# Designing a minibinder for a Cytophagales phosphohistidine phosphatase

The target is a phosphohistidine phosphatase from Cytophagales, or possibly one domain of it.

Target sequence: MNKELLLIRHSDANPAYRGQSDAERELTESGAVRAMHLANYLKSRNLTADALFSGISARGRQTAELLGEKNLKPQQEIIFSDDIYESSVRIMFSLITNLDENLQRVYIVGHNPILTYLTEYLTGNIIEELEPCGVLWLSTSSELNKWSQISAATMILKEYMSPATFAQV

Starting binder, 75 residues: MSEIREFLAILIKIVGSSKKTFEAALEYLIFMFDLDGLTAEEIAERIKAMSEEEQDKLVERLQRYAESFARGRRD

Structure prediction before any mutation:
Amino acid sequence: MNKELLLIRHSDANPAYRGQSDAERELTESGAVRAMHLANYLKSRNLTADALFSGISARGRQTAELLGEKNLKPQQEIIFSDDIYESSVRIMFSLITNLDENLQRVYIVGHNPILTYLTEYLTGNIIEELEPCGVLWLSTSSELNKWSQISAATMILKEYMSPATFAQV
Amino acid sequence: MSEIREFLAILIKIVGSSKKTFEAALEYLIFMFDLDGLTAEEIAERIKAMSEEEQDKLVERLQRYAESFARGRRD
């Protein structure tokens, strides 16, 4: 069975106000609504998660919590990691290749530019930068279908889901 | 030789931005081009062995990443 990775940029967040740290920046109201629409869309597509990872920023946590409510099994908790907040393509690659092989579909809520360049590394293709709340849906091949076998250009970009794709009327 | 000097000029431009941007761009180069564990001399030999087209792509990717990194610090 092919492994699937959904790389998700946190939704729209407020700029930091005076005295607020970057990690404390929160989603806008419209950003929270957008994340809820994404959660509904992923559920409707049967793209629910076996595990959900997120950075520790407020905006990352809030996005992940909104997604996980409908798309993560009730007993499964979101896994928060400092390494996703202040990250690199190398750090993210290491996280992905060390995922439990029993996990089939994994969400990672993170930040640009790392998610964009991680995807370029994993697929070997140049892509445009992710929008807030945008989703890169990646898959392994049938021939290299383990997390530990992922390396440069071994994954396929199945779809980019932009906010326009899942906007609710 | 001239390709190496152009590469260094780009790195110097990136250093002028910030130390953090330079370090991120260097880490990206090392990771993306599979240069881990190589000495500076070995890296130089590998870059010299590239075609002009390959060197141009390396330069372009490094510039793209550095620019995106500087913007993304606000993400």

The target's site includes a hydrophobic patch (Val89, Phe93, Tyr117, Tyr121), the charged Arg90, Glu120 and Glu129, and a polar region around Arg9, His10 and Arg59. The binder meets it with helices 2 and 4 and a C-terminal tail.

All structures and binding outcomes here are computed, not measured. Each variant alters the incumbent, the best binder so far.

## Arg74→Tyr

Q: Does Arg74→Tyr undermine what the starting binder does well?

A: No, it is predicted to build on it, and becomes the incumbent. Arg74 makes a backbone hydrogen bond to target Arg25. Tyrosine instead rests against target Asp22, Tyr85 and Glu86, hydrogen-bonds to Glu86, and bonds through its backbone to Arg59 and His111. A ring with a polar tip probably anchors the tail on this mixed surface.

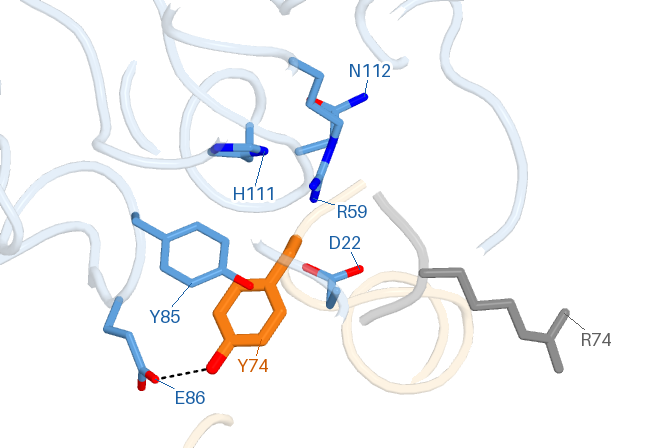
Arg74→Tyr, with the old binder laid onto the new pose, the old side chain gray, the new one orange, and target residues including Asp22, Tyr85 and Glu86 blue. The close-ups each come from a single predicted structure, whose polar contacts are dashed; the text counts only contacts that most of the models share.

## Tyr65→Trp

Q: What happens to binding if we go with Tyr65→Trp?

A: Predicted binding gets much weaker, so the incumbent stays. Tyr65 lies against target Tyr117, whereas the tryptophan variant has no reliable placement. The larger ring may not fit there.

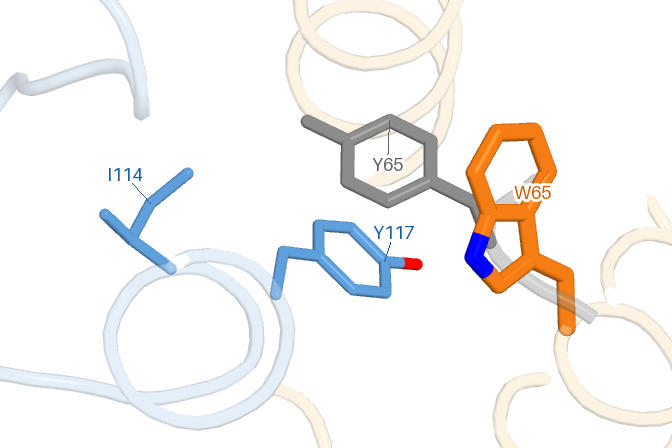
Tyr65→Trp beside target Ile114 and Tyr117.

## Met32→Phe

Q: Would the Met32→Phe variant outcompete the incumbent?

A: No, it is expected to lose badly and is dropped. Met32 touches target Tyr121, but with phenylalanine no convincing complex emerges. With its present neighbours, a rigid ring may be harder to accommodate than flexible methionine.

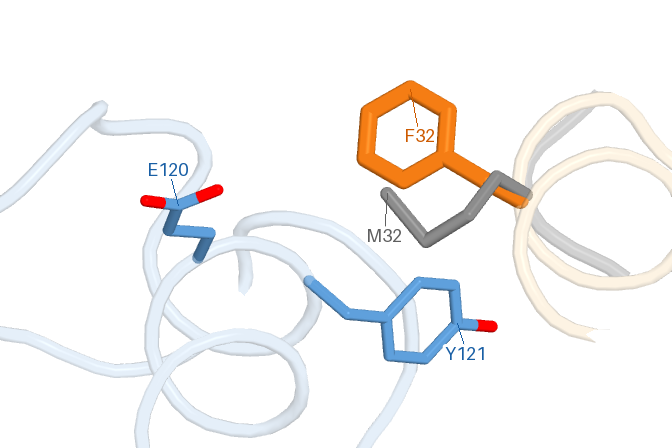
Met32→Phe beside target Glu120 and Tyr121.

## Phe31→Met

Q: Does Phe31→Met make the association less stable?

A: Yes, the modelled association becomes far less stable, so Phe31 stays. Its ring sits among target Val89, Arg90, Phe93 and Tyr121. Methionine leaves the binding mode uncertain, probably because a slender chain cannot replace that broad surface.

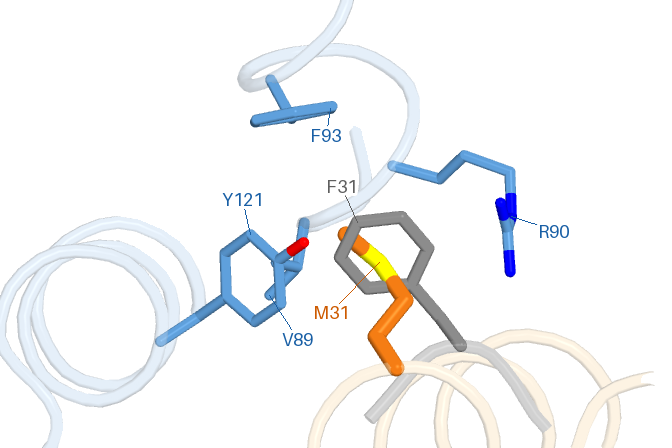
Phe31→Met among target Val89, Arg90, Phe93 and Tyr121.

## Glu54→Asp

Q: How would you characterise the effect of Glu54→Asp?

A: Unfavourable: predicted binding suffers, and the incumbent stands. Neither side chain at this helix 4 position steadily touches the target. Elsewhere, binder Arg61 gains contact with target Ile126, and binder Ser68 with Pro113, which does not explain the decline.

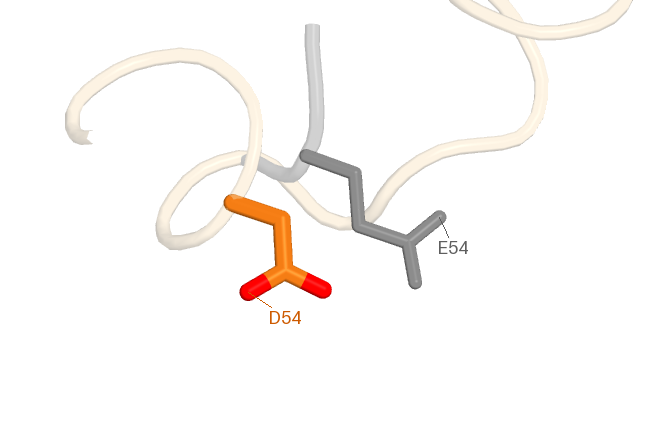
Glu54→Asp, with no target residue near enough to draw.

## Arg64→Lys + Tyr65→Phe + Tyr74→Val

Q: Does Arg64→Lys + Tyr65→Phe + Tyr74→Val undermine the incumbent's strengths?

A: Yes, it is predicted to undermine them and is set aside. Lys64 only grazes target Tyr117, losing arginine's salt bridge to Glu120 and hydrogen bond to the Ile127 backbone, although binder Arg61 picks up Glu120. Phe65 still meets target Tyr117. Val74 gives up tyrosine's contacts and merely brushes target Arg25. Positions 64 and 74 are the likelier causes, but neither is isolated.

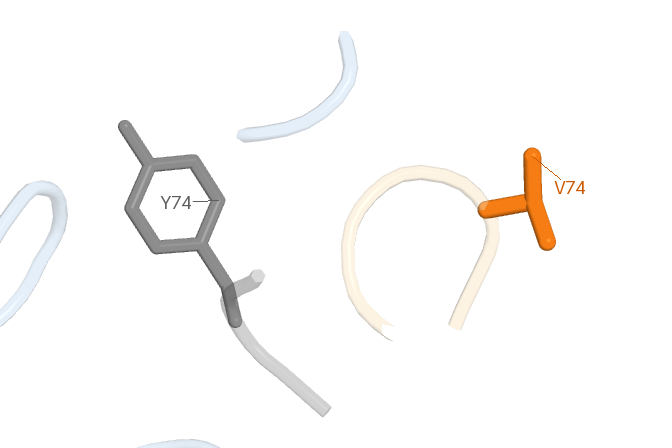
Tyr74→Val, with the old binder laid onto the new pose and no target residue near enough to draw.

## Tyr28→Phe + Glu54→Asp + Arg61→Lys

Q: What happens to binding with Tyr28→Phe + Glu54→Asp + Arg61→Lys?

A: It improves in the prediction, and all three carry forward. The binder shifts, and Phe28 on helix 2 reaches target Val89 as well as Tyr117. Where Arg61 hardly reaches target Glu120, Lys61 forms a salt bridge and leans on Tyr117. Asp54 has no lasting contact, and binder Arg64 loses its bonds to target Glu120 and Ile127. Shedding the hydroxyl at 28 may suit the hydrophobic patch, but credit belongs to the combination.

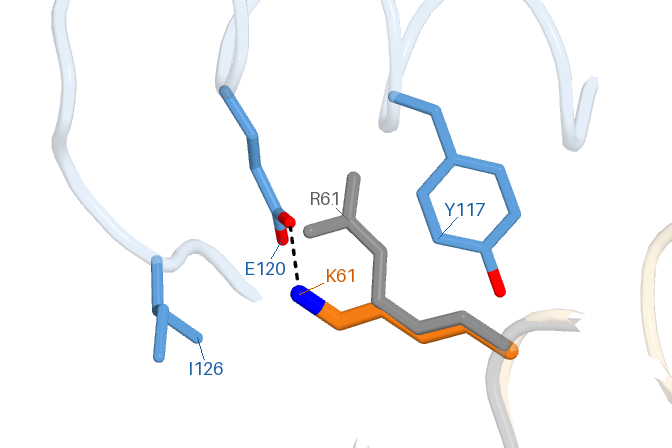
Arg61→Lys near target Tyr117, Glu120 and Ile126, with the old binder laid onto the new pose.

## Met32→Phe + Lys57→Ile + Asp75→Gln

Q: Would Met32→Phe + Lys57→Ile + Asp75→Gln outcompete the incumbent?

A: Yes, it is expected to, and takes its place. Phe32 keeps contact with target Tyr121, exchanging Val89 and Tyr117 for Glu120. Ile57 loses lysine's faint touch on target Ile126. Gln75 retains aspartate's contacts with target His10 and Asn112 and adds a backbone hydrogen bond to Arg9.

Binder Arg64 also regains target Glu120 and Ile127, and binder Ser68 bonds to target Glu129. Met32→Phe fared badly alone, so its effect seems to depend on the shifted pose or the accompanying changes.

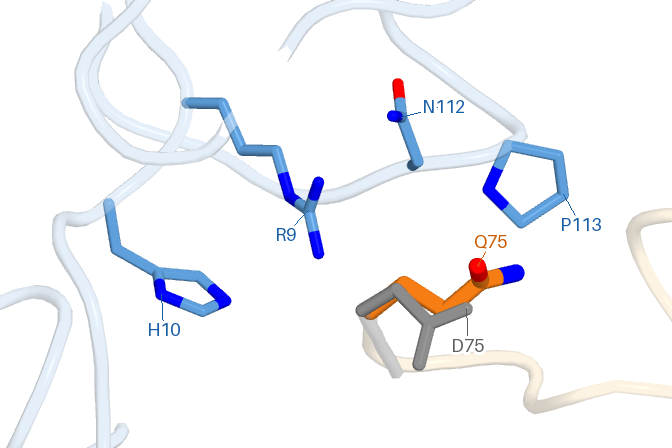
Asp75→Gln beside target Arg9, His10, Asn112 and Pro113.

## Tyr65→Trp

Q: Does Tyr65→Trp make this incumbent's association less stable?

A: Yes, the computed association is much less stable, and tyrosine remains. Tyr65 now touches target Pro113 as well as Tyr117. Tryptophan again yields no dependable pose, suggesting limited room in both backgrounds.

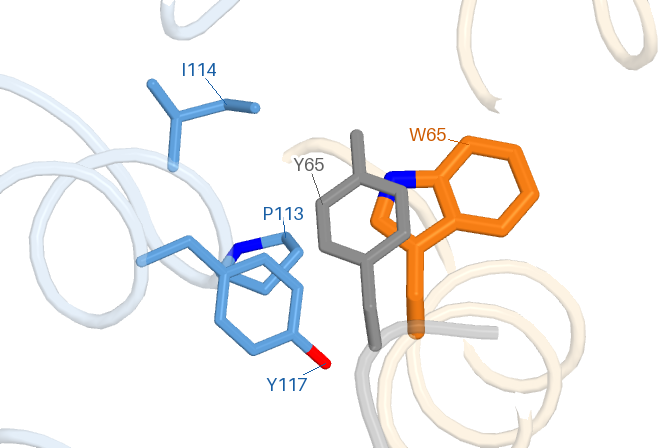
Tyr65→Trp beside target Pro113, Ile114 and Tyr117.

## Ser68→Lys + Arg71→Gly + Tyr74→Ala

Q: How would you characterise Ser68→Lys + Arg71→Gly + Tyr74→Ala?

A: Strongly unfavourable: predicted binding suffers, and none is kept. In the incumbent, Ser68 and Arg71 hold target Glu129 by a hydrogen bond and a salt bridge, while Tyr74 meets target Asp22, Tyr85 and Glu86. The variant cannot be placed reliably, plausibly because these anchors go together.

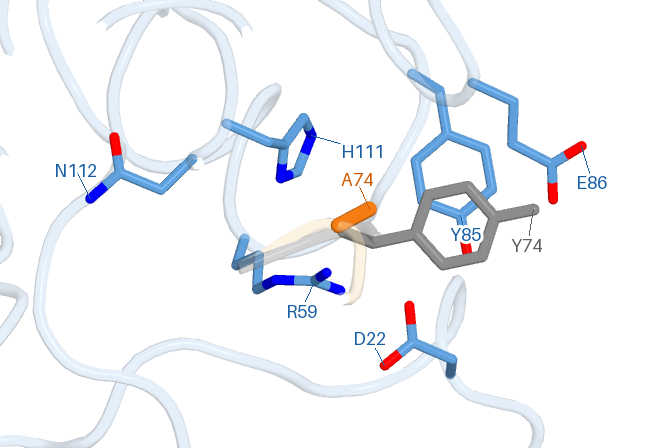
Tyr74→Ala with target residues including Asp22, Tyr85 and Glu86.

## Ile14→Met

Q: Does Ile14→Met undermine what the incumbent does well?

A: No, it is predicted to build on it and is adopted. Position 14 lies in helix 1, where neither residue steadily contacts the target. The interface offers no explanation, though altered packing within the binder is possible.

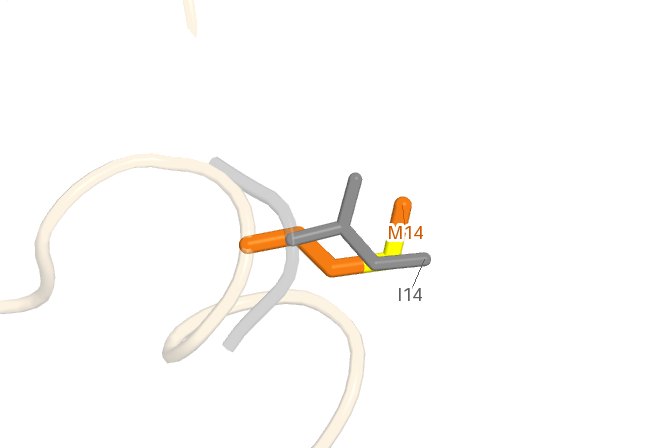
Ile14→Met, with no target residue near enough to draw.

## Phe31→Met

Q: What happens if we go with Phe31→Met in this background?

A: Modelled binding gets far weaker, and the incumbent holds. Phe31 still spans target Val89, Arg90, Phe93 and Tyr121, and methionine again leaves the complex unresolved. The neighbouring Phe28 and Phe32 apparently cannot compensate.

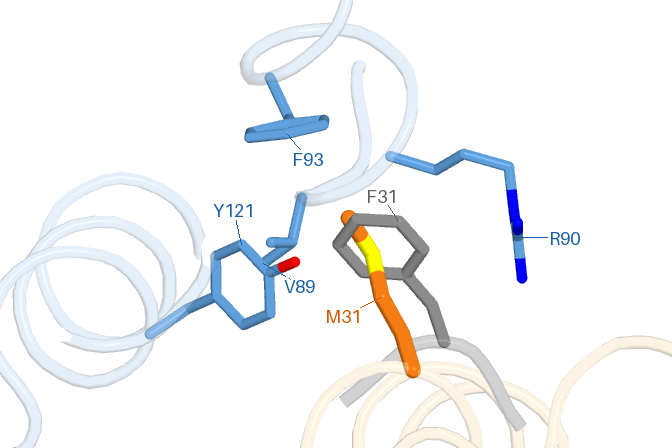
Phe31→Met among target Val89, Arg90, Phe93 and Tyr121.

## Phe31→Met + Tyr65→Trp + Gln75→Asp

Q: Would Phe31→Met + Tyr65→Trp + Gln75→Asp outcompete the incumbent?

A: No, it is expected to lose heavily and is discarded. It alters Phe31 on the hydrophobic patch, Tyr65 against target Pro113, Ile114 and Tyr117, and Gln75 in the polar region. No trustworthy pose results. The first two changes each fare badly alone, so this says little about the third.

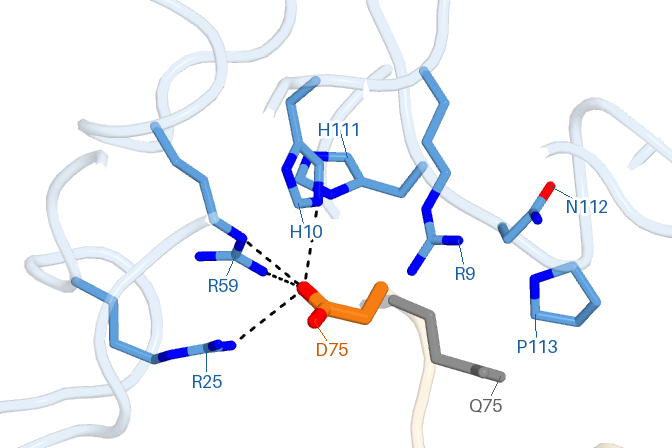
Gln75→Asp with target residues including Arg9, His10 and Asn112.

## Ala24→Asn

Q: Does Ala24→Asn make the association less stable?

A: Yes, far less stable in the prediction, so alanine stays. Ala24 on helix 2 has no steady target contact, while asparagine meets target Ile114 and the binder shifts. Some new packing appears, but binder Glu27 loses its salt bridge to target Arg90, and binder Phe32 and Arg64 lose their packing against Glu120 and Tyr117, respectively. The larger, polar side chain may push the helix out of position.

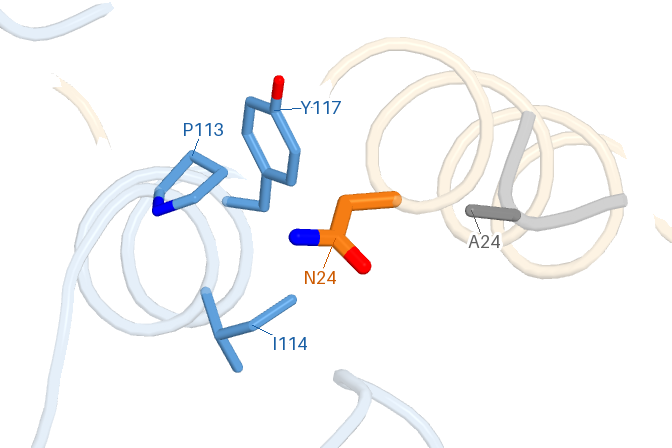
Ala24→Asn beside target Pro113, Ile114 and Tyr117.

## Gly37→Glu + Tyr65→Trp + Gln75→Asp

Q: How would you characterise Gly37→Glu + Tyr65→Trp + Gln75→Asp?

A: Very unfavourable: computed binding suffers, and the incumbent remains. Gly37 sits in a loop without steady target contact, whereas Tyr65 and Gln75 are at the interface. The variant has no clear binding mode. Tryptophan alone could account for that, so the other two cannot be judged.

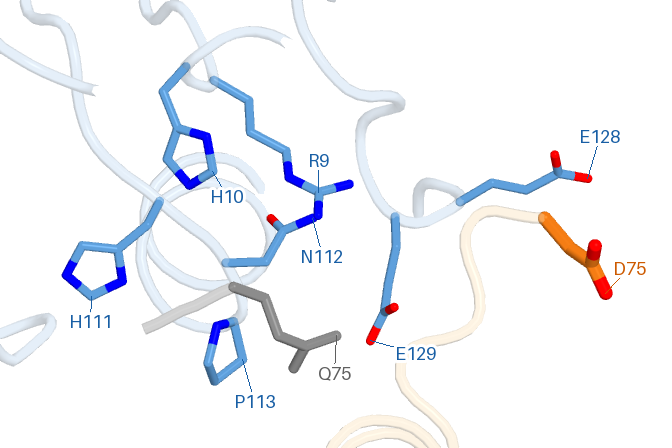
Gln75→Asp near target Arg9, His10 and Asn112, with the variant laid onto the earlier design's pose.

## Phe32→Leu + Lys61→Ala + Arg64→Met

Q: Does Phe32→Leu + Lys61→Ala + Arg64→Met undermine the incumbent's strengths?

A: Yes, it is predicted to undermine them severely and is rejected. It removes both positive charges that pair with target Glu120, along with the ring resting on Glu120 and Tyr121. No credible pose remains. Lost charge pairing is a plausible cause, though inseparable here from lost packing.

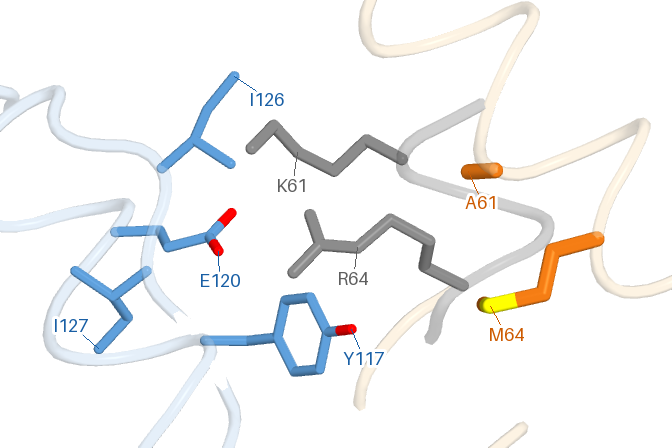
Arg64→Met + Lys61→Ala near target Tyr117, Glu120, Ile126 and Ile127, with the variant laid onto the earlier design's pose.

## Gln75→Asp

Q: What happens to binding with Gln75→Asp alone?

A: Predicted binding gets much weaker, so glutamine stays. Aspartate keeps the contacts with target Arg9 and Asn112 but loses the backbone hydrogen bond to His10. Despite some added packing elsewhere, binder Arg64 loses target Glu120 and Ile127, and binder Ser68 loses Glu129. In this background, the longer, neutral glutamine may seat the tail so that helix 4 keeps its polar bonds.

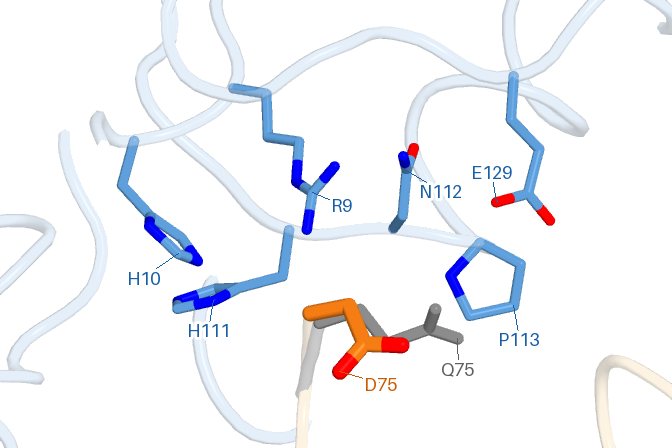
Gln75→Asp with target residues including Arg9, His10, Asn112 and Glu129.

## The resulting design

The best design is the incumbent established by Ile14→Met, predicted to bind far better than the start. It carries Ile14→Met + Tyr28→Phe + Met32→Phe + Glu54→Asp + Lys57→Ile + Arg61→Lys + Arg74→Tyr + Asp75→Gln.

Final sequence: MSEIREFLAILIKMVGSSKKTFEAALEFLIFFFDLDGLTAEEIAERIKAMSEEDQDILVEKLQRYAESFARGRYQ

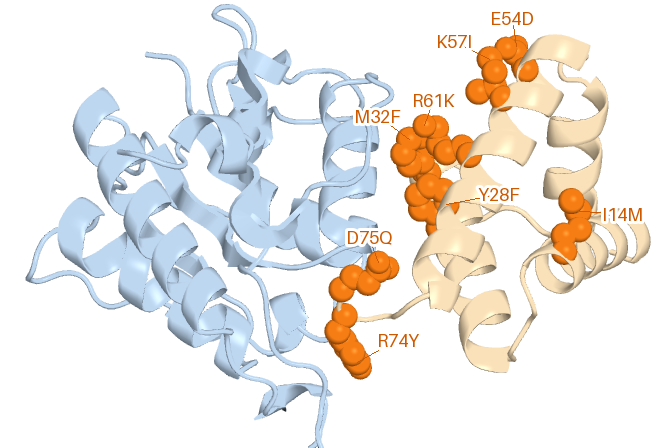
The final complex, with the target pale blue, the binder pale orange, and side chains that differ from the start as orange spheres.

## What this target wants

The predictions favour an aromatic face on helix 2 against the target's hydrophobic patch. Phe31 has the clearest support, while Phe28 and Phe32 succeed only within combinations. On helix 4, they favour a tyrosine-sized ring at 65 against target Pro113, Ile114 and Tyr117.

Around this core, the favoured design matches the target's charges. Binder Glu27 and Asp36 pair with target Arg90, binder Lys61 and Arg64 with target Glu120, and binder Arg71, helped by Ser68, with target Glu129. In the tail, the predictions prefer tyrosine at 74, which both packs and hydrogen-bonds, and glutamine over aspartate at 75. They also prefer methionine at 14, for reasons the contacts do not reveal.

They argue against methionine at 31, tryptophan at 65, asparagine at 24, and combinations that shrink Tyr74 or strip away the partners of target Glu120 and Glu129.